# Substitutions in a minibinder against an Acidobacteriota AAA family ATPase

Target, an AAA family ATPase (possibly a single domain) from an Acidobacteriota bacterium: MTSSSKDNQIRIRLDDPSLVLLIGPAGAGKSTFAARHFRETEIISSDRFRALICDDEADQSVSKQAFRLLHMLTRMRLKQRKMTVIDATNLLPNSRLPFLRIARAFELPVVAIVFDVSLETCLANNRRRNHRSVDEGAVRQHVVVMERIMEKLEGEGYAAIHRLDEMTLDLVVIERSGIGLSD

Starting minibinder, 94 residues: DKKALAKILETFYPILKKFGASKKVLKKLQKVIDALKKDDDDDDDELIKAAKEFLEAAMEFLAEAKKKGDGEKTKKIVDAIYELIEILMEFMYQ

The predicted pose of the binder on its target:
């Protein structure tokens, strides 16, 4: 009985540094997960960059500028050999490819953490965000794209792919290890 | 570029028709193509509405196709529909 909590854990081992892509629908809990497991300086959020550009995290007219900033900062951090977590939906191959290319240029592993969360849960979480929620039709589209996500990821060259759902995402423990040293 | 996207979508239309997409899906796709070809760079309301209507029809089609679980023709049209959904999401949301 004393070890049952350890038996329920999901251990994700990350080389430090790695590039970590969070992948999932709006409302899947990606930002909460990132804040729980990583330092604020390690997390690069598309919503935050929209807010920095125009004081409105929901303003899609600045998405191109936001992703240019994401790519630039990612490149700078990986050059400095810093753990980097991309907090965006990352649902489409063209959204993921630039990050994969950047990490490859610095010979760093990319780890995918997939938030395979039900439509019902994503919609419920989205509604709780009050005024700045994502359109529910967009959330439905996100979940449809997730139906093929594991198939799409397998050919993209990740060092590891971890699939989580609303039952397992709170069970994660992240273990970080440096290159050439055991922790 | 709206004109380039319209040409891409036009290549999907005969594929969808050949492999048995519903009349609803084809009609909604044509509405998106027509909206993309309009010579009005500032009026995106009709385009956004058409794109949302197509996405809804496409998702309904996928739900019905999953119930059938059919062979090669069903796989080809399902693959094309997923690709169209991704293309339009990329256009609408980046």
């Amino acid at each position: 009985m004393t070890s049952s909590s350890k038996d329920n854990q999901i251990r994700i081992r990350l080389d430090d540094p790695s590039l970590v892509l969070l992948i999932g629908p709006a409302g899947a809990g990606k930002s909460t997960f990132a804040a729980r497991h990583f330092r604020e300086t390690e997390i690069i959020s598309s919503d935050r960059f929209r807010a920095l550009i125009c004081d409105d995290e929901a303003d899609q007219s600045v998405s191109k500028q936001a992703f240019r900033l994401l790519h630039m900062l990612t490149r700078m951090r990986l050059k400095q050999r810093k753990m980097t977590v991309i907090d965006a939906t990352n649902l489409l191959p063209n959204s993921r490819l630039p990050f994969l290319r950047i990490a490859r240029a610095f010979e760093l592993p990319v780890v995918a953490i997939v938030f395979d969360v039900s439509l019902e849960t994503c919609l419920a979480n989205n509604r709780r965000r009050n005024h700045r929620s994502v359109d529910e039709g967009a959330v439905r589209q996100h979940v449809v794209v997730m139906e093929r996500i594991m198939e799409k990821l397998e050919g993209e060259g990740y060092a590891a792919i971890h699939r989580l759902d609303e039952m397992t995402l709170d069970l994660v423990v992240i273990e970080r290890s440096g290159i050439g040293l055991s922790d | 570029d709206k004109k380039a996207l319209a040409k891409i979508l036009e290549t999907f239309y005969p594929i969808l028709k050949k492999f048995g997409a519903s009349k609803k899906v084809l009609k909604k796709l044509q509405k998106v193509i027509d909206a993309l070809k309009k010579d009005d760079d500032d009026d995106d309301d009709e385009l956004i509405k058409a794109a949302k209507e197509f996405l809804e029809a496409a998702m309904e089609f996928l739900a019905e196709a999953k119930k059938k679980g059919d062979g090669e023709k069903t796989k080809k049209i399902v693959d094309a529909i997923y690709e169209l959904i991704e293309i339009l999401m990329e256009f609408m949301y980046q």

The site centred on a target helix in which nonpolar V144 and V145 lay among polar Q141 and charged R140, E147, R148 and K152, with target L92 and N94 nearby. The binder met it mainly through helix 3 (L55, M59, K66) and helix 4 (D79, Y82, E86, M89, E90, Y93).

All structures and outcomes here were computed, not measured, and real binding may differ. Each design added binder substitutions to the reference, the best design so far, initially the starting sequence.

## 1. M59W and Y82D

M59W with Y82D made the modelled interaction much weaker. M59 had rested against target Q141 and V144, while Y82 had packed against V144 and R148 and hydrogen-bonded to E147. No reliable pose emerged. Tryptophan may have crowded the helix, or aspartate may have been repelled by target E147.

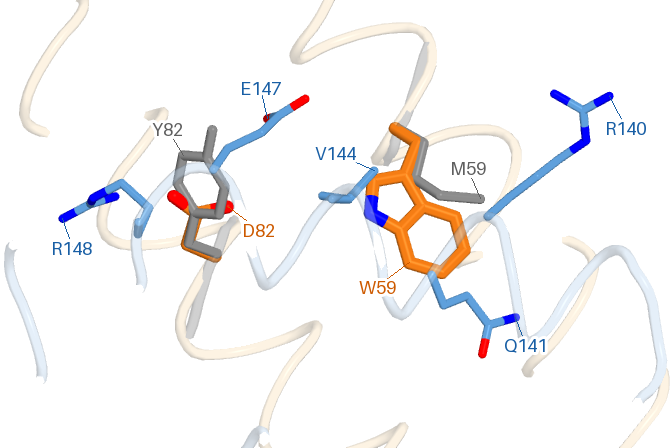
M59W and Y82D overlaid on the reference pose near target Q141, V144 and E147, with old side chains gray, new ones orange and target residues blue. Here and below, any dashes link polar atoms that lie close in one sampled model; the description keeps to bonds found in a majority of the models.

## 2. L55A and Y82F

L55A with Y82F came out far behind in the prediction, and the binder could not be placed with confidence. Alanine shortened the side chain that had met target Q141, and phenylalanine lacked the hydroxyl for bonding to target E147. Either loss could have mattered.

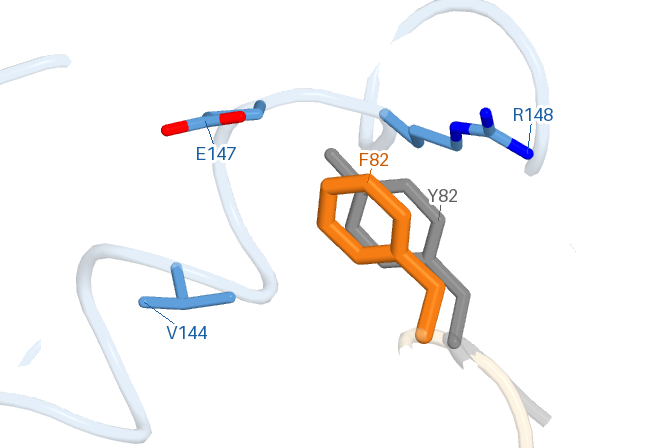
Y82F beside target V144, E147 and R148.

## 3. L47I and E90R

L47I with E90R was predicted to be helpful, and both entered the reference. Position 47 made no stable target contact before or after. R90 still lay against target N94 but lacked the hydrogen bond made by E90. The contacts did not explain the gain, although they suggested that this bond was dispensable.

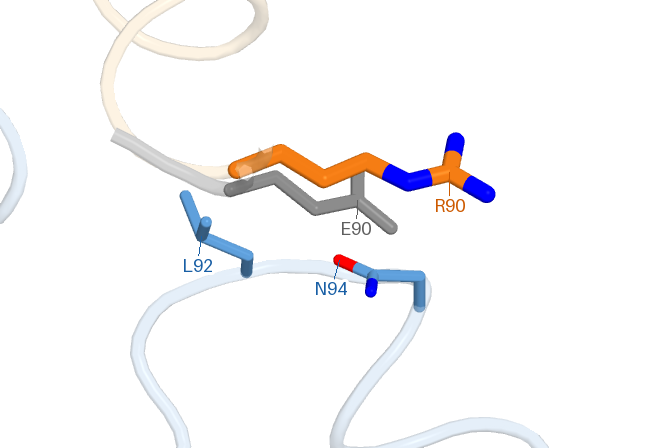
E90R beside target L92 and N94.

## 4. P14N and M59I

The modelled interaction grew stronger with P14N and M59I, and both were carried forward. Position 14, in helix 1, stayed out of the interface. I59 covered target R140, Q141 and V144, as M59 had in the reference. The less flexible isoleucine may have fitted this surface better, but an indirect effect of N14 was also possible.

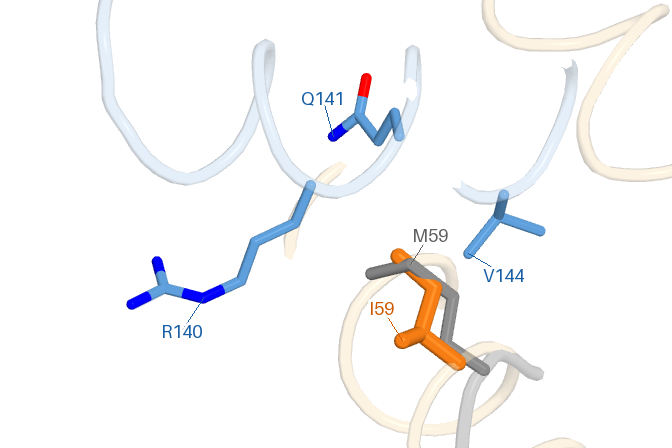
M59I beside target R140, Q141 and V144.

## 5. L55I and Y82H

L55I with Y82H fell behind the reference in the prediction. I55 still touched target Q141, although binder I59 no longer did. H82 remained against target E147 and R148 but lost the V144 contact and the hydrogen bond to E147, suggesting that its smaller ring could not span the patch.

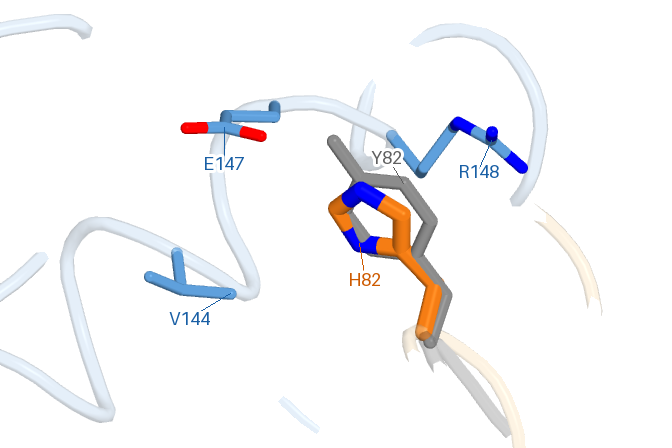
Y82H near target V144, E147 and R148.

## 6. G69P and Y82R

G69P and Y82R together weakened the modelled interaction. Loop position 69 had no lasting target contact in either form. R82 formed a salt bridge with target E147 and a hydrogen bond to the V144 backbone. However, it placed positive charge beside target R148, which lost its salt bridge to binder D79. These costs may have outweighed the new bonds.

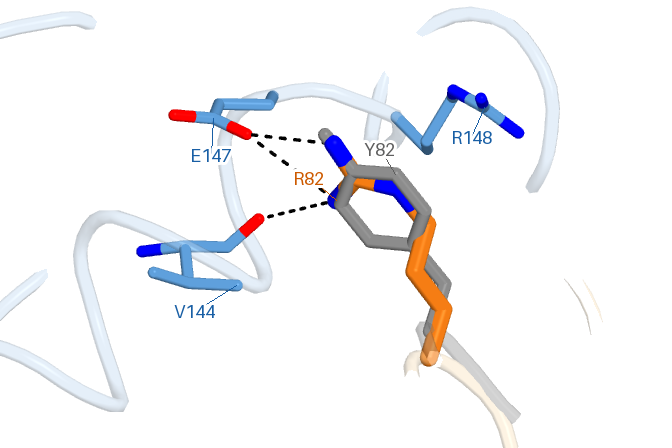
Y82R beside target V144, E147 and R148.

## 7. I85V and M89I

The pairing of I85V and M89I was predicted to be harmful. V85 settled against target V144, whereas I85 had only grazed V144 and V145. I89 kept methionine's contact with target Q141 but lost V145, probably because the branched side chain had less reach.

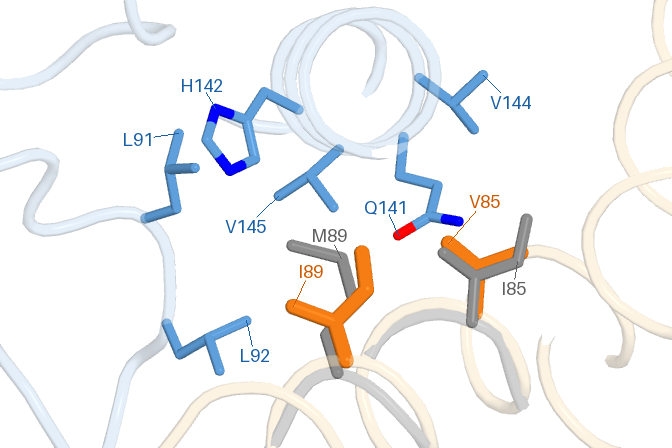
I85V and M89I near target Q141, V144 and V145.

## 8. Y82L and E86D

With Y82L and E86D, the modelled interaction became far weaker, and no dependable pose was found. Leucine could not reproduce the tyrosine's hydrogen bond to target E147. E86 had touched target L92 and paired with K152, and aspartate may have been too short to do both.

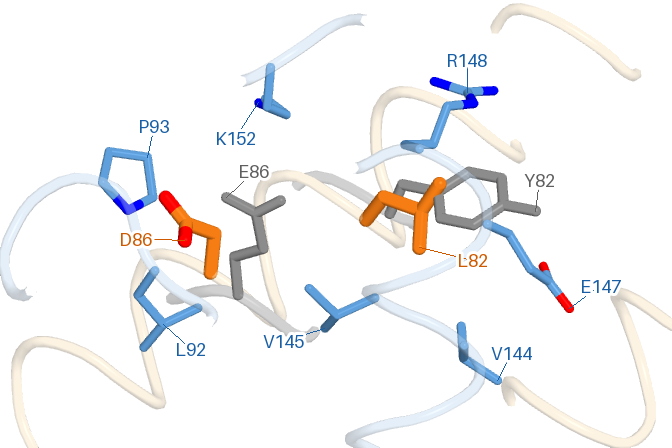
Y82L and E86D overlaid on the reference pose near target L92, E147, R148 and K152.

## 9. A51I and F54H

A51I with F54H was predicted to be very harmful. Neither helix 3 position held a stable target contact before or after, yet binder I59 lost target R140 and binder E86 lost target L92. Added bulk at 51 or a more polar ring at 54 may have disturbed the binder's own helix packing.

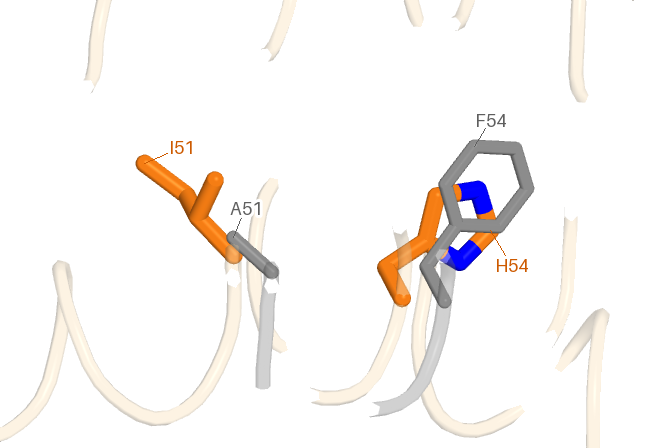
A51I and F54H in the binder, with no target residue close enough to show.

## 10. A57V and Y82R

The prediction put A57V with Y82R far behind the reference, and the pose was uncertain. A57 had made no regular target contact, so valine may have strained the binder's fold. Arginine removed the aromatic ring at 82 and may again have been repelled by target R148.

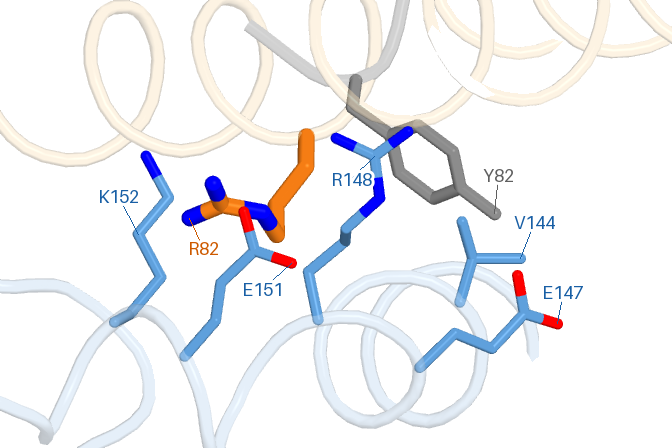
Y82R overlaid on the reference pose near target V144, E147 and R148.

## 11. Y82R and I85V

Combining Y82R with I85V greatly weakened the modelled interaction. R82 paired with target E147 but retained none of the tyrosine's packing, and the salt bridge from binder D79 to target R148 disappeared, as in design 6. V85, like I85, only brushed target V144 and V145, offering no apparent compensation.

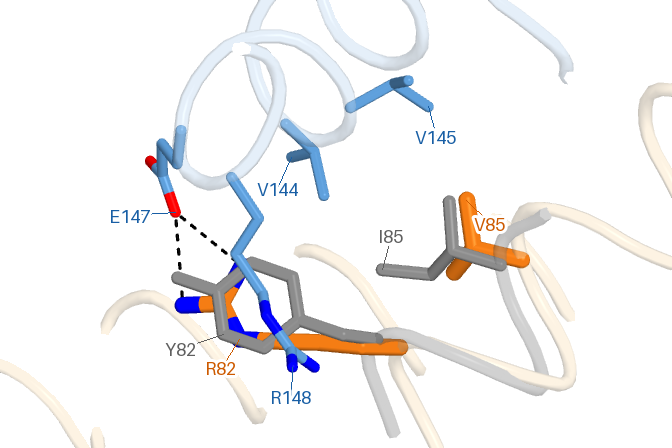
Y82R and I85V beside target V144, V145, E147 and R148.

## 12. M89I and R90Q

M89I with R90Q came out behind in the prediction. Q90 stayed against target N94, added a hydrogen bond to it and reached target L92. However, I89 lost target V145, as in design 7, and binder Y93 lost its hydrogen bond to target Q141. The gains at 90 apparently did not offset these losses along the central helix.

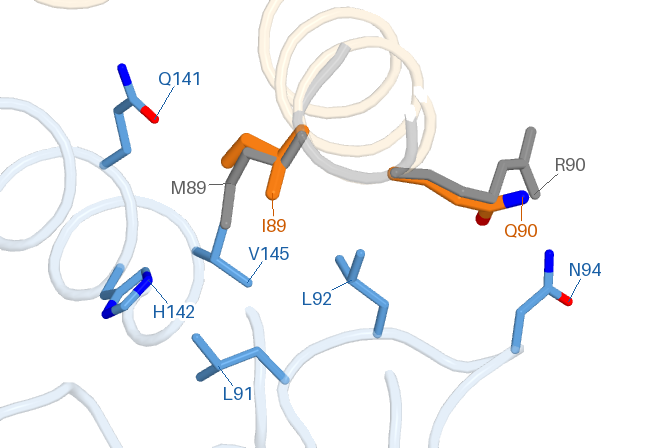
M89I and R90Q near target L92, N94, Q141 and V145.

## 13. I59V and D79E

The modelled interaction was weaker with I59V and D79E. The smaller V59 retained target Q141 and V144 but no longer reached R140, while E79 preserved the salt bridge to target R148. Binder Y93 also stopped bonding to target Q141. Reduced coverage at 59 was a plausible cause, though neither substitution was tried alone.

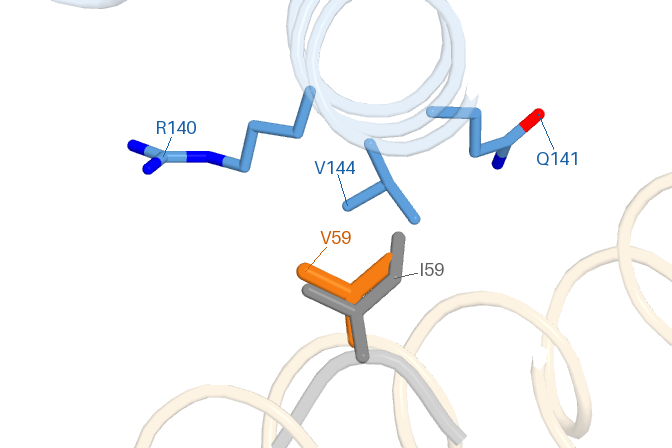
I59V beside target R140, Q141 and V144.

## 14. E83W and Y93H

E83W with Y93H was predicted to be strongly harmful. E83 had formed a salt bridge with target K152, whereas the uncharged W83 found no stable partner. H93 lost the tyrosine's hydrogen bond to target Q141 and only skimmed target Q60 and S63. Losing polar anchors toward both ends of the site probably accounted for the decline.

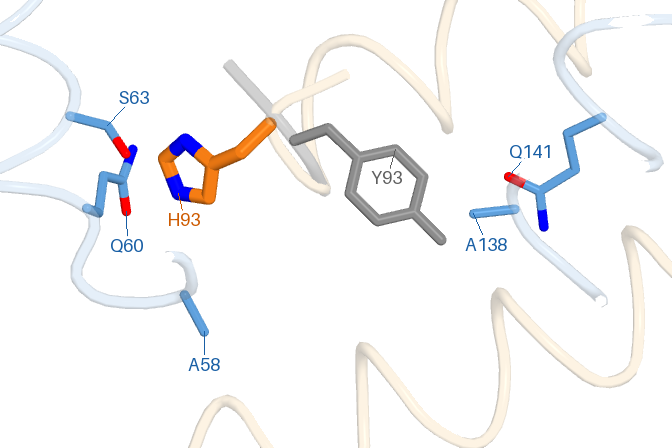
Y93H with target Q60, S63, A138 and Q141.

## 15. L62F and E86K

L62F and E86K left the design far behind in the prediction, without a trustworthy pose. L62 had made only glancing contact with target V144, and phenylalanine may have fitted poorly. Lysine at 86 reversed the charge facing target K152, probably turning attraction into repulsion.

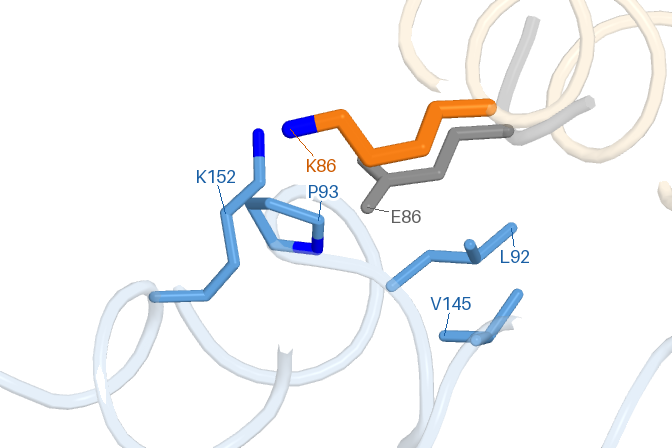
E86K overlaid on the reference pose near target L92 and K152.

## 16. L55Q and E86Q

L55Q with E86Q produced a much weaker modelled interaction. Q55 kept the contact with target Q141 and added a hydrogen bond, but binder Y93 lost its own bond to that residue. Q86 still touched target L92 but lost the salt bridge to K152, suggesting that shape alone was insufficient at 86.

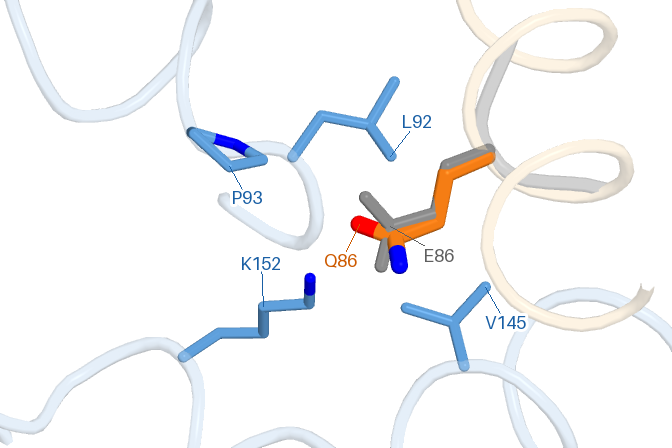
E86Q beside target L92 and K152.

## Overall best design and what the target favored

Design 4, carrying P14N, L47I, M59I and E90R, was the overall best and came out far ahead of the starting sequence in the prediction.

Final sequence: DKKALAKILETFYNILKKFGASKKVLKKLQKVIDALKKDDDDDDDEIIKAAKEFLEAAIEFLAEAKKKGDGEKTKKIVDAIYELIEILMRFMYQ

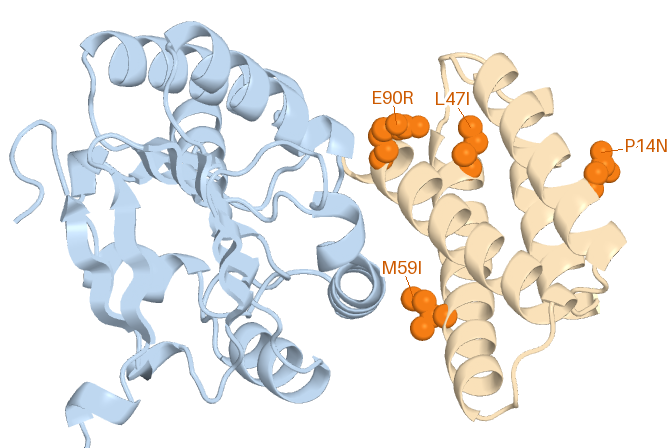
The final complex, with the target pale blue, the binder pale orange and side chains changed from the start as orange spheres.

Because substitutions came in pairs, preferences at single positions remained inferences. The predictions favored nonpolar side chains of sufficient reach along the target helix: binder L55 on target Q141, I59 across R140, Q141 and V144, and M89 across Q141 and V145. They also favored tyrosine at binder position 82, combining packing on target V144 and R148 with a hydrogen bond to E147, and at 93, bonding to target Q141. Every design that replaced Y82 fell behind.

Around this centre, the favored interface had complementary charges: binder K66 with target E147, binder D79 with target R148, and binder E83 and E86 with target K152. Binder R90 lay against target N94 without needing a hydrogen bond. The predictions argued against less reach at binder 59 or 89, positive charge at 82, removing the acid at 83, shortening, neutralizing or reversing it at 86, and bulky or polar changes at the apparently structural positions 51 and 54.